Exploring a nanobody interface with a cyanobacterial EF-hand protein

The target is an EF-hand domain-containing protein from Cyanophyceae, the cyanobacteria. Its site centers on a largely hydrophobic helical stretch and the polar loop that follows, with the N-terminal region nearby.

Target sequence: MATEQELRSLFDKLDRDQDGKVSLNDIFLSPGLSTIILLETSTNTPQELLAQSNLDKNDSITYEELKKVVKKAGNLT

Starting nanobody: EVQLVESGGGLVQPGGSLTLSCAASGSDFSSDAMAWYRQAPGKKRELVAGILADGYLIYMDSVKGRFTISRDNAKNSVYLQMNSLRAEDTAVYYCTAVVPLGGPDNWKKYWGQGTLVTVSS

The predicted pose of the binder on its target:
């Protein structure tokens, strides 16, 4: 992904307790993360991405899980 | 309703230059993230360049140093300056906008119609 360094940086800023997990709700409240995720995927809204990935906005994910979700959604054109 | 109108595509020789333009309407442009994608025949669509509302710049590796994305918020427009064009840059180029629609997590990505760039000797 062309944006991996910025995606990682923004994710780490949200991981305040440094447990490696951030809720999807917090991710999509972030303008930076929301726009980068939508630019890197074929989906047009956060709700479309969550539905495609069978995730709930209250779920928490790791950075590696987020990266897999974005990469998979970028391959579904 | 958000509308994106692309222009500037055409036929150019290798090593040449083109400027793509995209005019946006129907949103508060200064709050939008803007990007260019491209899709060549038989290939997946790929992000070429992006410019976020705060000015953060995104480029795919193969275009760094050759392409420059810019925006003019007074004209509601985004541009892609393409220099040192190569045959592999041949594609339909799409303008996109990621628009905050109000309320948290309420973002939507909109697409233009596409403009064809052909790089051929």
């Amino acid at each position: 992904m062309a944006t991996e360094q910025e995606l990682r940086s923004l994710f780490d800023k949200l991981d305040r307790d440094q447990d490696g997990k951030v809720s999807l709700n917090d991710i999509f409240l972030s303008p930076g993360l929301s726009t980068i995720i939508l630019l890197e995927t074929s989906t047009n809204t956060p709700q479309e991405l969550l539905a495609q990935s069978n995730l709930d906005k209250n779920d928490s994910i790791t950075y590696e899980e987020l990266k897999k979700v974005v990469k998979k959604a970028g391959n579904l054109t | 309703e958000v509308q994106l109108v692309e222009s500037g595509g055409g036929l150019v020789q290798p090593g040449g230059s083109l400027t793509l333009s995209c005019a946006a309407s129907g949103s508060d442009f200064s709050s939008d993230a803007m990007a260019w994608y491209r899709q060549a025949p038989g290939k997946k669509r790929e992000l070429v360049a992006g410019i976020l509302a705060d000015g953060y710049l995104i480029y795919m590796d193969s275009v760094k140093g050759r392409f420059t994305i810019s925006r003019d918020n007074a004209k509601n427009s985004v541009y892609l300056q393409m220099n040192s064009l190569r045959a592999e840059d041949t594609a339909v180029y799409y303008c996109t906008a990621v628009v905050p629609l109000g309320g948290p997590d309420n973002w939507k990505k909109y697409w233009g119609q596409g403009t064809l760039v052909t790089v051929s000797s």

Numbering runs sequentially along each chain, without an antibody scheme. All structures and binding outcomes here are computed estimates, and none has been measured.

At the start, binder Ala33, Tyr37, Leu47, Leu52 and Val98 cover target Thr35, Ile36, Leu38 and Leu39. In the binder's CDR3 loop, Trp107 lies against the same helix while Lys109 hydrogen-bonds to the target backbone. Each step mutates the working design, meaning the best so far.

Is Trp107Tyr expected to increase the binder's affinity for the target? Prediction: Yes, an increase is expected. The smaller aromatic ring keeps this CDR3 position against target Pro31, Ser34 and Thr35 but gives up Pro46. Losing a contact does not explain the gain. Tyr107 enters the working design.

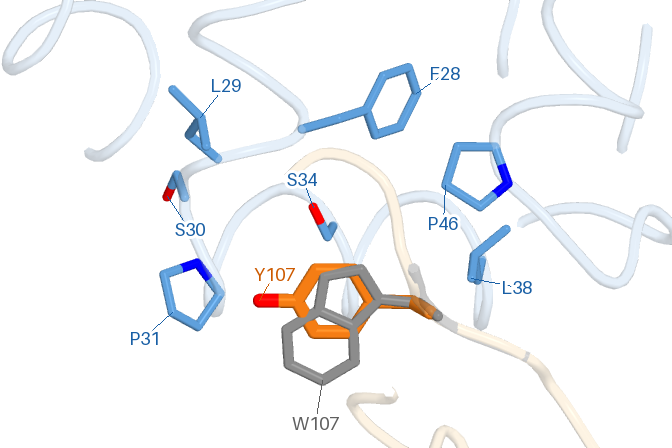
Trp107Tyr near target Pro31, Ser34 and Pro46, with the old side chain gray, the new one orange and target residues blue. Each close-up shows one of several predicted models, with close polar atoms joined by dashes; the text goes by what most predictions agree on, which may be fewer bonds.

Suppose Ala33Asn, Leu52Trp, Asp105Leu and Tyr107Phe were present. Would this become a poorer binder? Prediction: Yes, a poorer one. Binder Asn33 in CDR1 adds a hydrogen bond to target Thr35, Trp52 in CDR2 sits more fully on the helix, and Leu105 in CDR3 reaches target Phe28, Pro46 and Lys57. Binder Phe107, lacking tyrosine's hydroxyl, trades target Thr35 for Pro46. The added contacts leave the decline unexplained, and the working design stands.

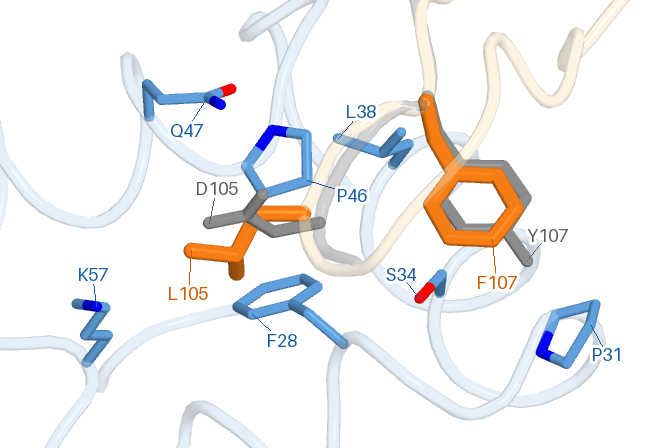
Tyr107Phe and Asp105Leu near target Phe28, Pro31, Pro46 and Lys57.

Ser31Lys, Asp32Ala, Ile58Met and Tyr107Trp: keep or toss, binding-wise? Prediction: Keep; binding improves. In CDR2, binder Ile58 rested on target Thr3, whereas the longer, flexible methionine reaches Met1, Ala2 and Glu40. Nearby binder Tyr56 gains contact with target Ala2 and a hydrogen bond to the Thr3 backbone.

The restored Trp107 regains target Pro46 and hydrogen-bonds to Ser34 and the Phe28 backbone. Binder positions 31 and 32 in CDR1 make no lasting contact before or after. All four mutations carry forward, and none can take the credit alone.

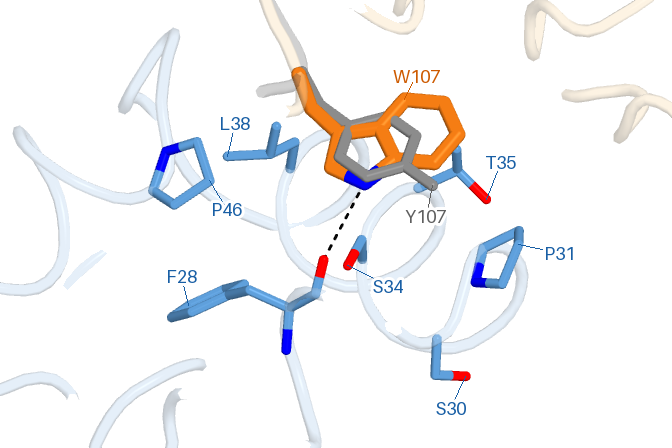
Tyr107Trp near target Phe28, Pro31, Ser34, Thr35 and Pro46.

If Ala35Tyr, Met58Val and Lys108Thr went into the binder, would the complex be more or less stable? Prediction: Much less stable. No reliable binding arrangement emerges, so the new contacts are unknown. Binder Ala35 in CDR1 sits against target Leu39, where a tyrosine may not fit. The shorter side chains at 58 and 108 could also lose the target's N-terminus and Thr45, respectively. The set is dropped.

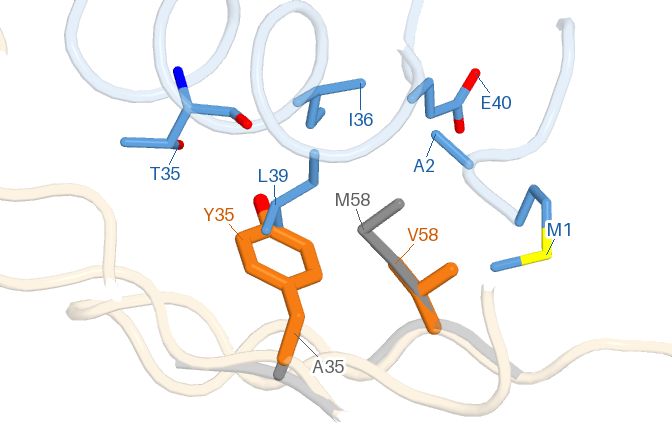
Met58Val and Ala35Tyr overlaid on the earlier pose, near target Met1, Leu39 and Glu40.

Do Asp54Ser, Met58Ile, Asp105Gly and Lys108Arg make this binder stickier? Prediction: No, about equally sticky. Binder Ile58 falls back to target Thr3, and binder Tyr56 and Tyr59 lose their hydrogen bonds to the target's N-terminal backbone. Arg108 preserves lysine's charge and its contact with target Thr45, while binder positions 54 and 105 make little or no contact. Nothing obvious offsets the losses. The working design is unchanged.

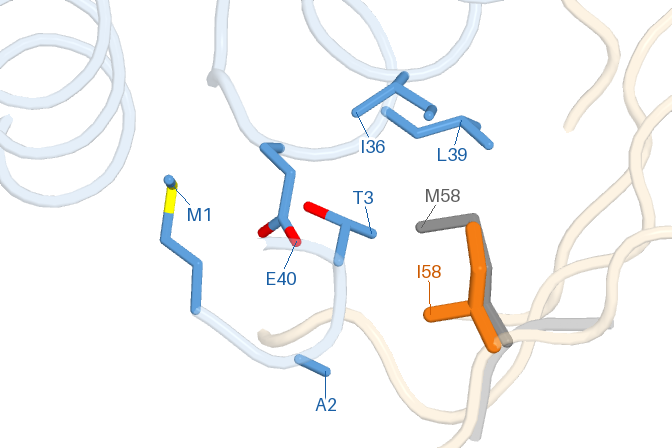
Met58Ile near target Met1, Ala2, Thr3 and Glu40.

With Ala32Asn, Met58Ile, Asp105Gly and Lys108Arg, is binding tightened or loosened? Prediction: Loosened, by the look of it. Binder Ile58 now only grazes target Leu39 and Glu40, and binder Tyr56 again lets go of target Ala2 and Thr3. A backbone hydrogen bond appears between binder Arg45 and target Asn75. Asn32 stays clear of the target, so direct contact cannot say why this step differs from the previous one. Nothing is kept.

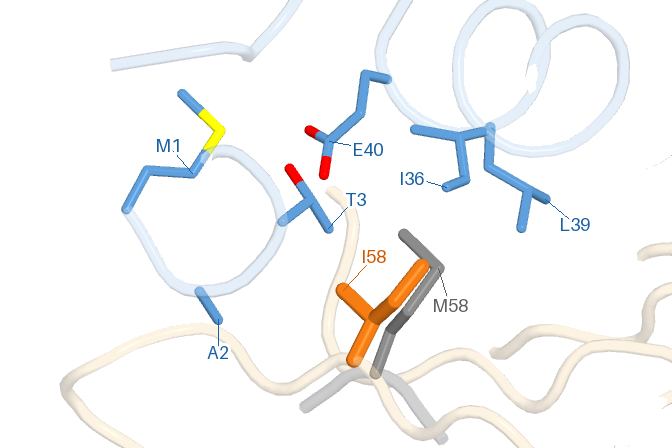
Met58Ile beside target Met1, Ile36, Leu39 and Glu40.

Are Met34Ile, Met58Ile, Asp105Gly and Lys108Arg expected to increase affinity? Prediction: No; a decrease is expected. Binder Ile58 shifts to target Thr3, binder Tyr56 loses the same contacts as before, and framework Leu47 comes off target Leu39. Binder position 34 in CDR1 does not engage the target. It usually points into a nanobody's core, so a branched residue there might act indirectly. These mutations are left behind.

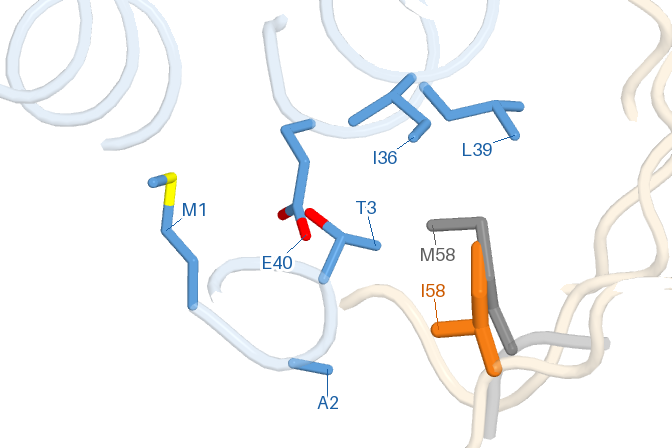
Met58Ile with target Ala2, Thr3 and Leu39.

Suppose Val99Pro, Pro100Leu, Asp105Gly and Lys108Arg were present in CDR3. Would the binder be poorer? Prediction: Yes, far poorer. Leu100 picks up target Pro31 and Arg108 adds Asn44, but binder Tyr37 stops nestling against target Leu39, Met58 loses Glu40, and Tyr59 loses its bond to Met1. Binder Asp54 also approaches target Glu6, another negative charge. Proline restricts the backbone, so moving it may reshape the loop and disturb the wider fit. The variant is discarded.

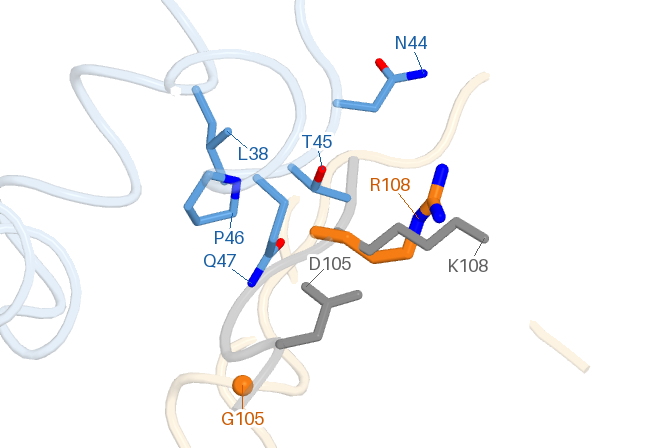
Asp105Gly and Lys108Arg near target Asn44, Thr45 and Pro46.

Leu52Asp, Tyr56Arg, Tyr59Arg and Val98Asp: keep or toss? Prediction: Toss; binding worsens sharply. The variant cannot be placed on the target with confidence. In the working design, Leu52 covers target Ile36, Val98 covers Thr35, Leu38 and Leu39, and both CDR2 tyrosines engage the target's N-terminal region. Burying aspartates against hydrophobic side chains is a plausible cost, although all four new charges arrive together.

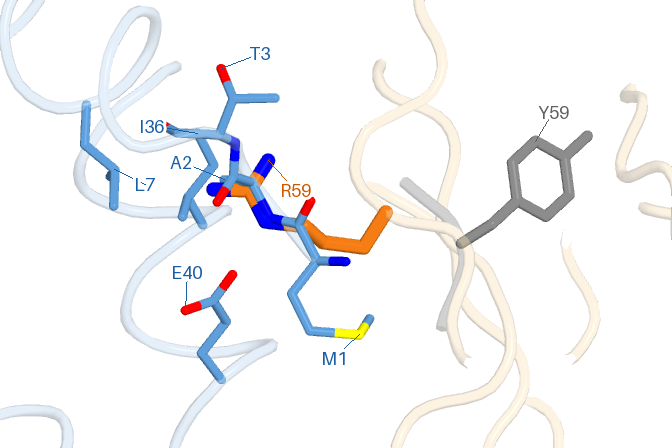
Tyr59Arg overlaid on the earlier pose, near target Met1, Ala2 and Thr3.

If Tyr56Val, Asn106Leu, Trp107Thr and Lys109Tyr went in, would the complex be more or less stable? Prediction: Far less stable. There is no trustworthy structure to inspect. Binder Asn106 had no regular contact to lose, but the other mutations remove the ring beside target Ala2 and Glu6, the ring over Pro31 and Pro46, and the lysine bonded to the backbone of Leu38, Thr41 and Thr43. Any of these could matter, and none is adopted.

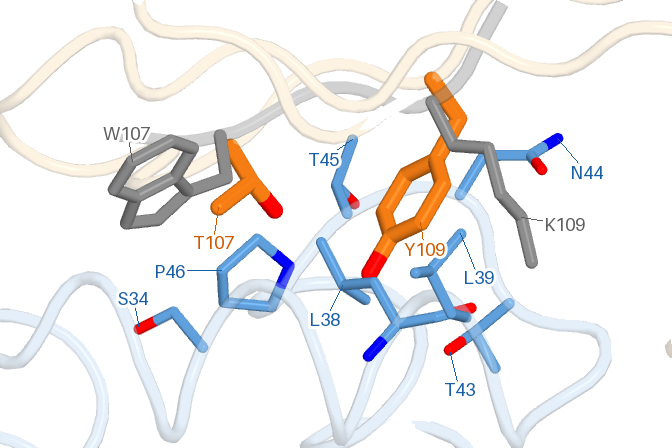
Lys109Tyr and Trp107Thr overlaid on the earlier pose, near target Ser34, Leu38 and Asn44.

Do Tyr56Trp, Asp105Val and Lys109Glu make the binder stickier? Prediction: No, much less sticky. Again the binding geometry is uncertain. Binder Lys109 sits where the target helix ends, and exposed backbone carbonyls at such places suit a positive hydrogen-bond donor. Glutamate is negative and cannot donate, making it a likely culprit, though the bulkier ring at 56 and the valine at 105 may contribute. The working design stays.

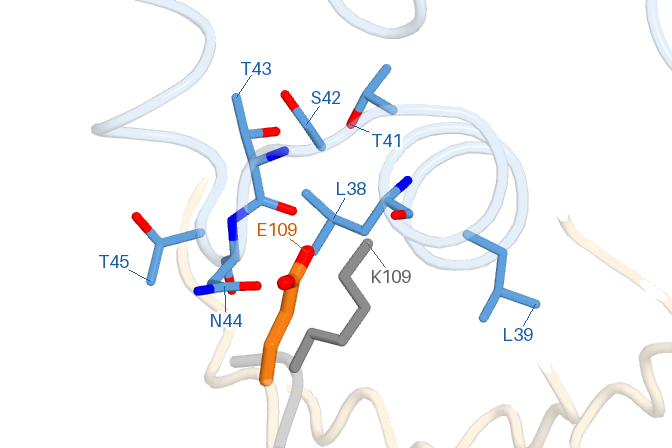
Lys109Glu overlaid on the earlier pose, near target Leu38, Thr41 and Thr43.

With Thr96Ser, Pro100Leu and Asp105Gly, is binding tightened or loosened? Prediction: Tightened, it seems. These CDR3 positions hardly meet the target. Ser96 loses threonine's faint touch on target Leu39, position 100 stays clear, and Gly105 brushes target Phe28 and Leu29 as well as Pro46. The contacts explain little, but removing a proline and adding a glycine may let the loop settle more easily. All three join the working design.

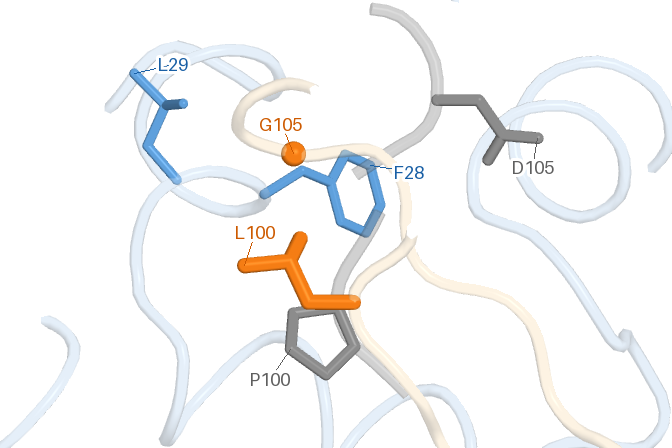
Asp105Gly and Pro100Leu near target Phe28 and Leu29, with the old binder overlaid on the new pose.

Are Pro104Leu, Trp107Ile, Lys108Gln and Lys109Thr expected to raise affinity? Prediction: No; a large decrease is expected. The binder docks differently, with Leu104 on target Phe28, Pro46 and Lys57, and Ile107 on Phe28, Leu38 and Pro46. Tryptophan's hydrogen bonds vanish, and binder positions 108 and 109 release the target loop. New hydrophobic contact apparently fails to replace that polar network. The set is rejected.

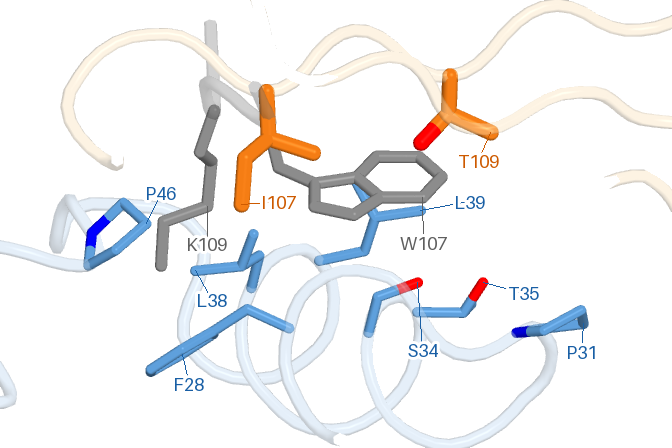
Trp107Ile and Lys109Thr near target Phe28, Leu38 and Pro46.

Suppose Tyr56Leu, Met58Gly and Gly105Trp were present. Would the binder be poorer? Prediction: Yes, by a wide margin. Trp105 spreads over target Phe28, Leu29, Pro46, Leu50 and Lys57 and hydrogen-bonds to Asn25. In CDR2, however, Leu56 retains only target Glu6 and Gly58 scarcely reaches Met1. Binder Tyr37 and Tyr59 also lose contacts. These losses may outweigh the new patch, or the tryptophan may itself shift the binder. Nothing carries forward.

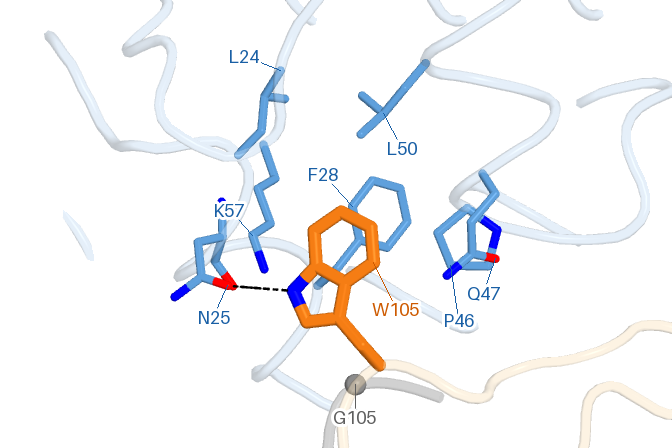
Gly105Trp near target Asn25, Phe28, Pro46, Leu50 and Lys57.

Met34Leu, Met58Ile and Lys108Arg: keep or toss? Prediction: Either. Binding is essentially unaffected. Binder Ile58 exchanges target Met1, Ala2, Ile36 and Glu40 for Thr3, Arg108 stays on target Thr45, and Leu34 remains outside the interface. These conservative swaps seem tolerated together despite some lost packing nearby. The working design remains as it was.

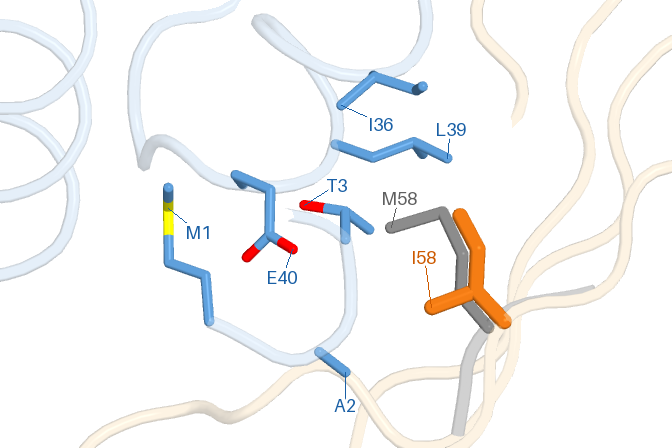
Met58Ile among target Met1, Ala2, Thr3, Ile36 and Glu40.

If Ala35Gly went into the binder, would the complex be more or less stable? Prediction: About equally stable. Without its methyl group, this CDR1 residue only skims target Leu39, which suggests that the small contact contributes little. Alanine is retained.

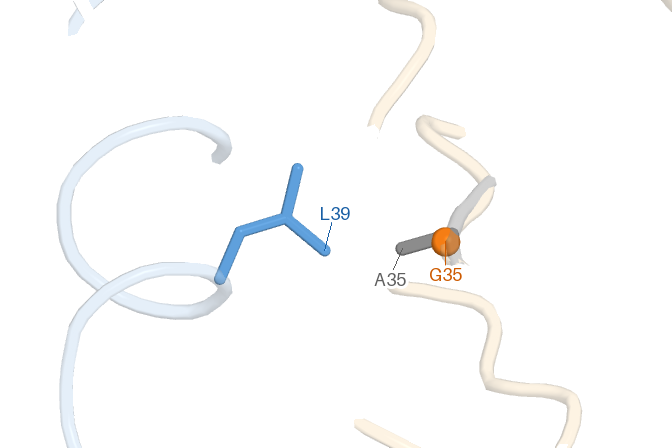
Ala35Gly beside target Leu39.

The best design overall carries Ser31Lys, Asp32Ala, Ile58Met, Thr96Ser, Pro100Leu and Asp105Gly. It is predicted to bind far better than the start, with a confidently modelled interface.

Final sequence: EVQLVESGGGLVQPGGSLTLSCAASGSDFSKAAMAWYRQAPGKKRELVAGILADGYLMYMDSVKGRFTISRDNAKNSVYLQMNSLRAEDTAVYYCSAVVLLGGPGNWKKYWGQGTLVTVSS

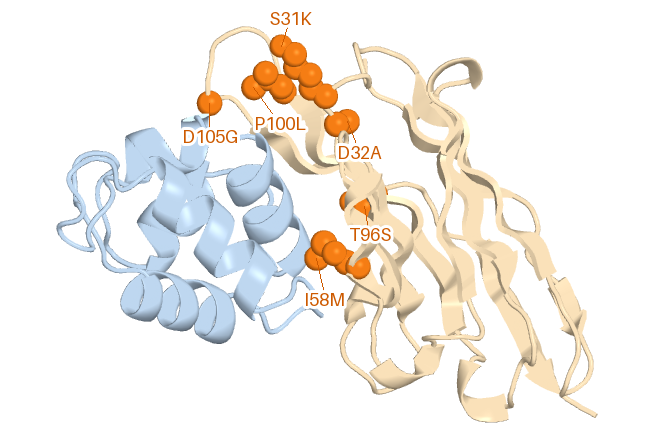
The final complex, with the target pale blue, the binder pale orange and side chains that differ from the start as orange spheres.

The predictions favor a binder that covers target Thr35, Ile36, Leu38 and Leu39 with uncharged, largely hydrophobic side chains, supplied here by Ala33, Tyr37, Leu47, Leu52 and Val98, with a small residue at 35. They favor Lys109 against the backbone at the helix end, and lysine or arginine at 108 beside target Thr45. Binder position 107 suits an aromatic ring that can hydrogen-bond: tyrosine wins the only isolated comparison, while tryptophan serves in the best design.

At the target's N-terminus, the favored arrangement uses binder Tyr56, the Tyr59 backbone and Met58, with isoleucine at 58 sometimes tolerated. Because most mutations come in groups, the cautions are inferences. For predicted binding, avoid charges against the hydrophobic helix, bulk at 35, proline at 99, stripping down the side chains at 56 and 58, and replacing Lys109 or the ring at 107 with unlike chemistry. Large hydrophobic residues at 104 or 105 add contacts, but appear only in designs predicted to bind less well.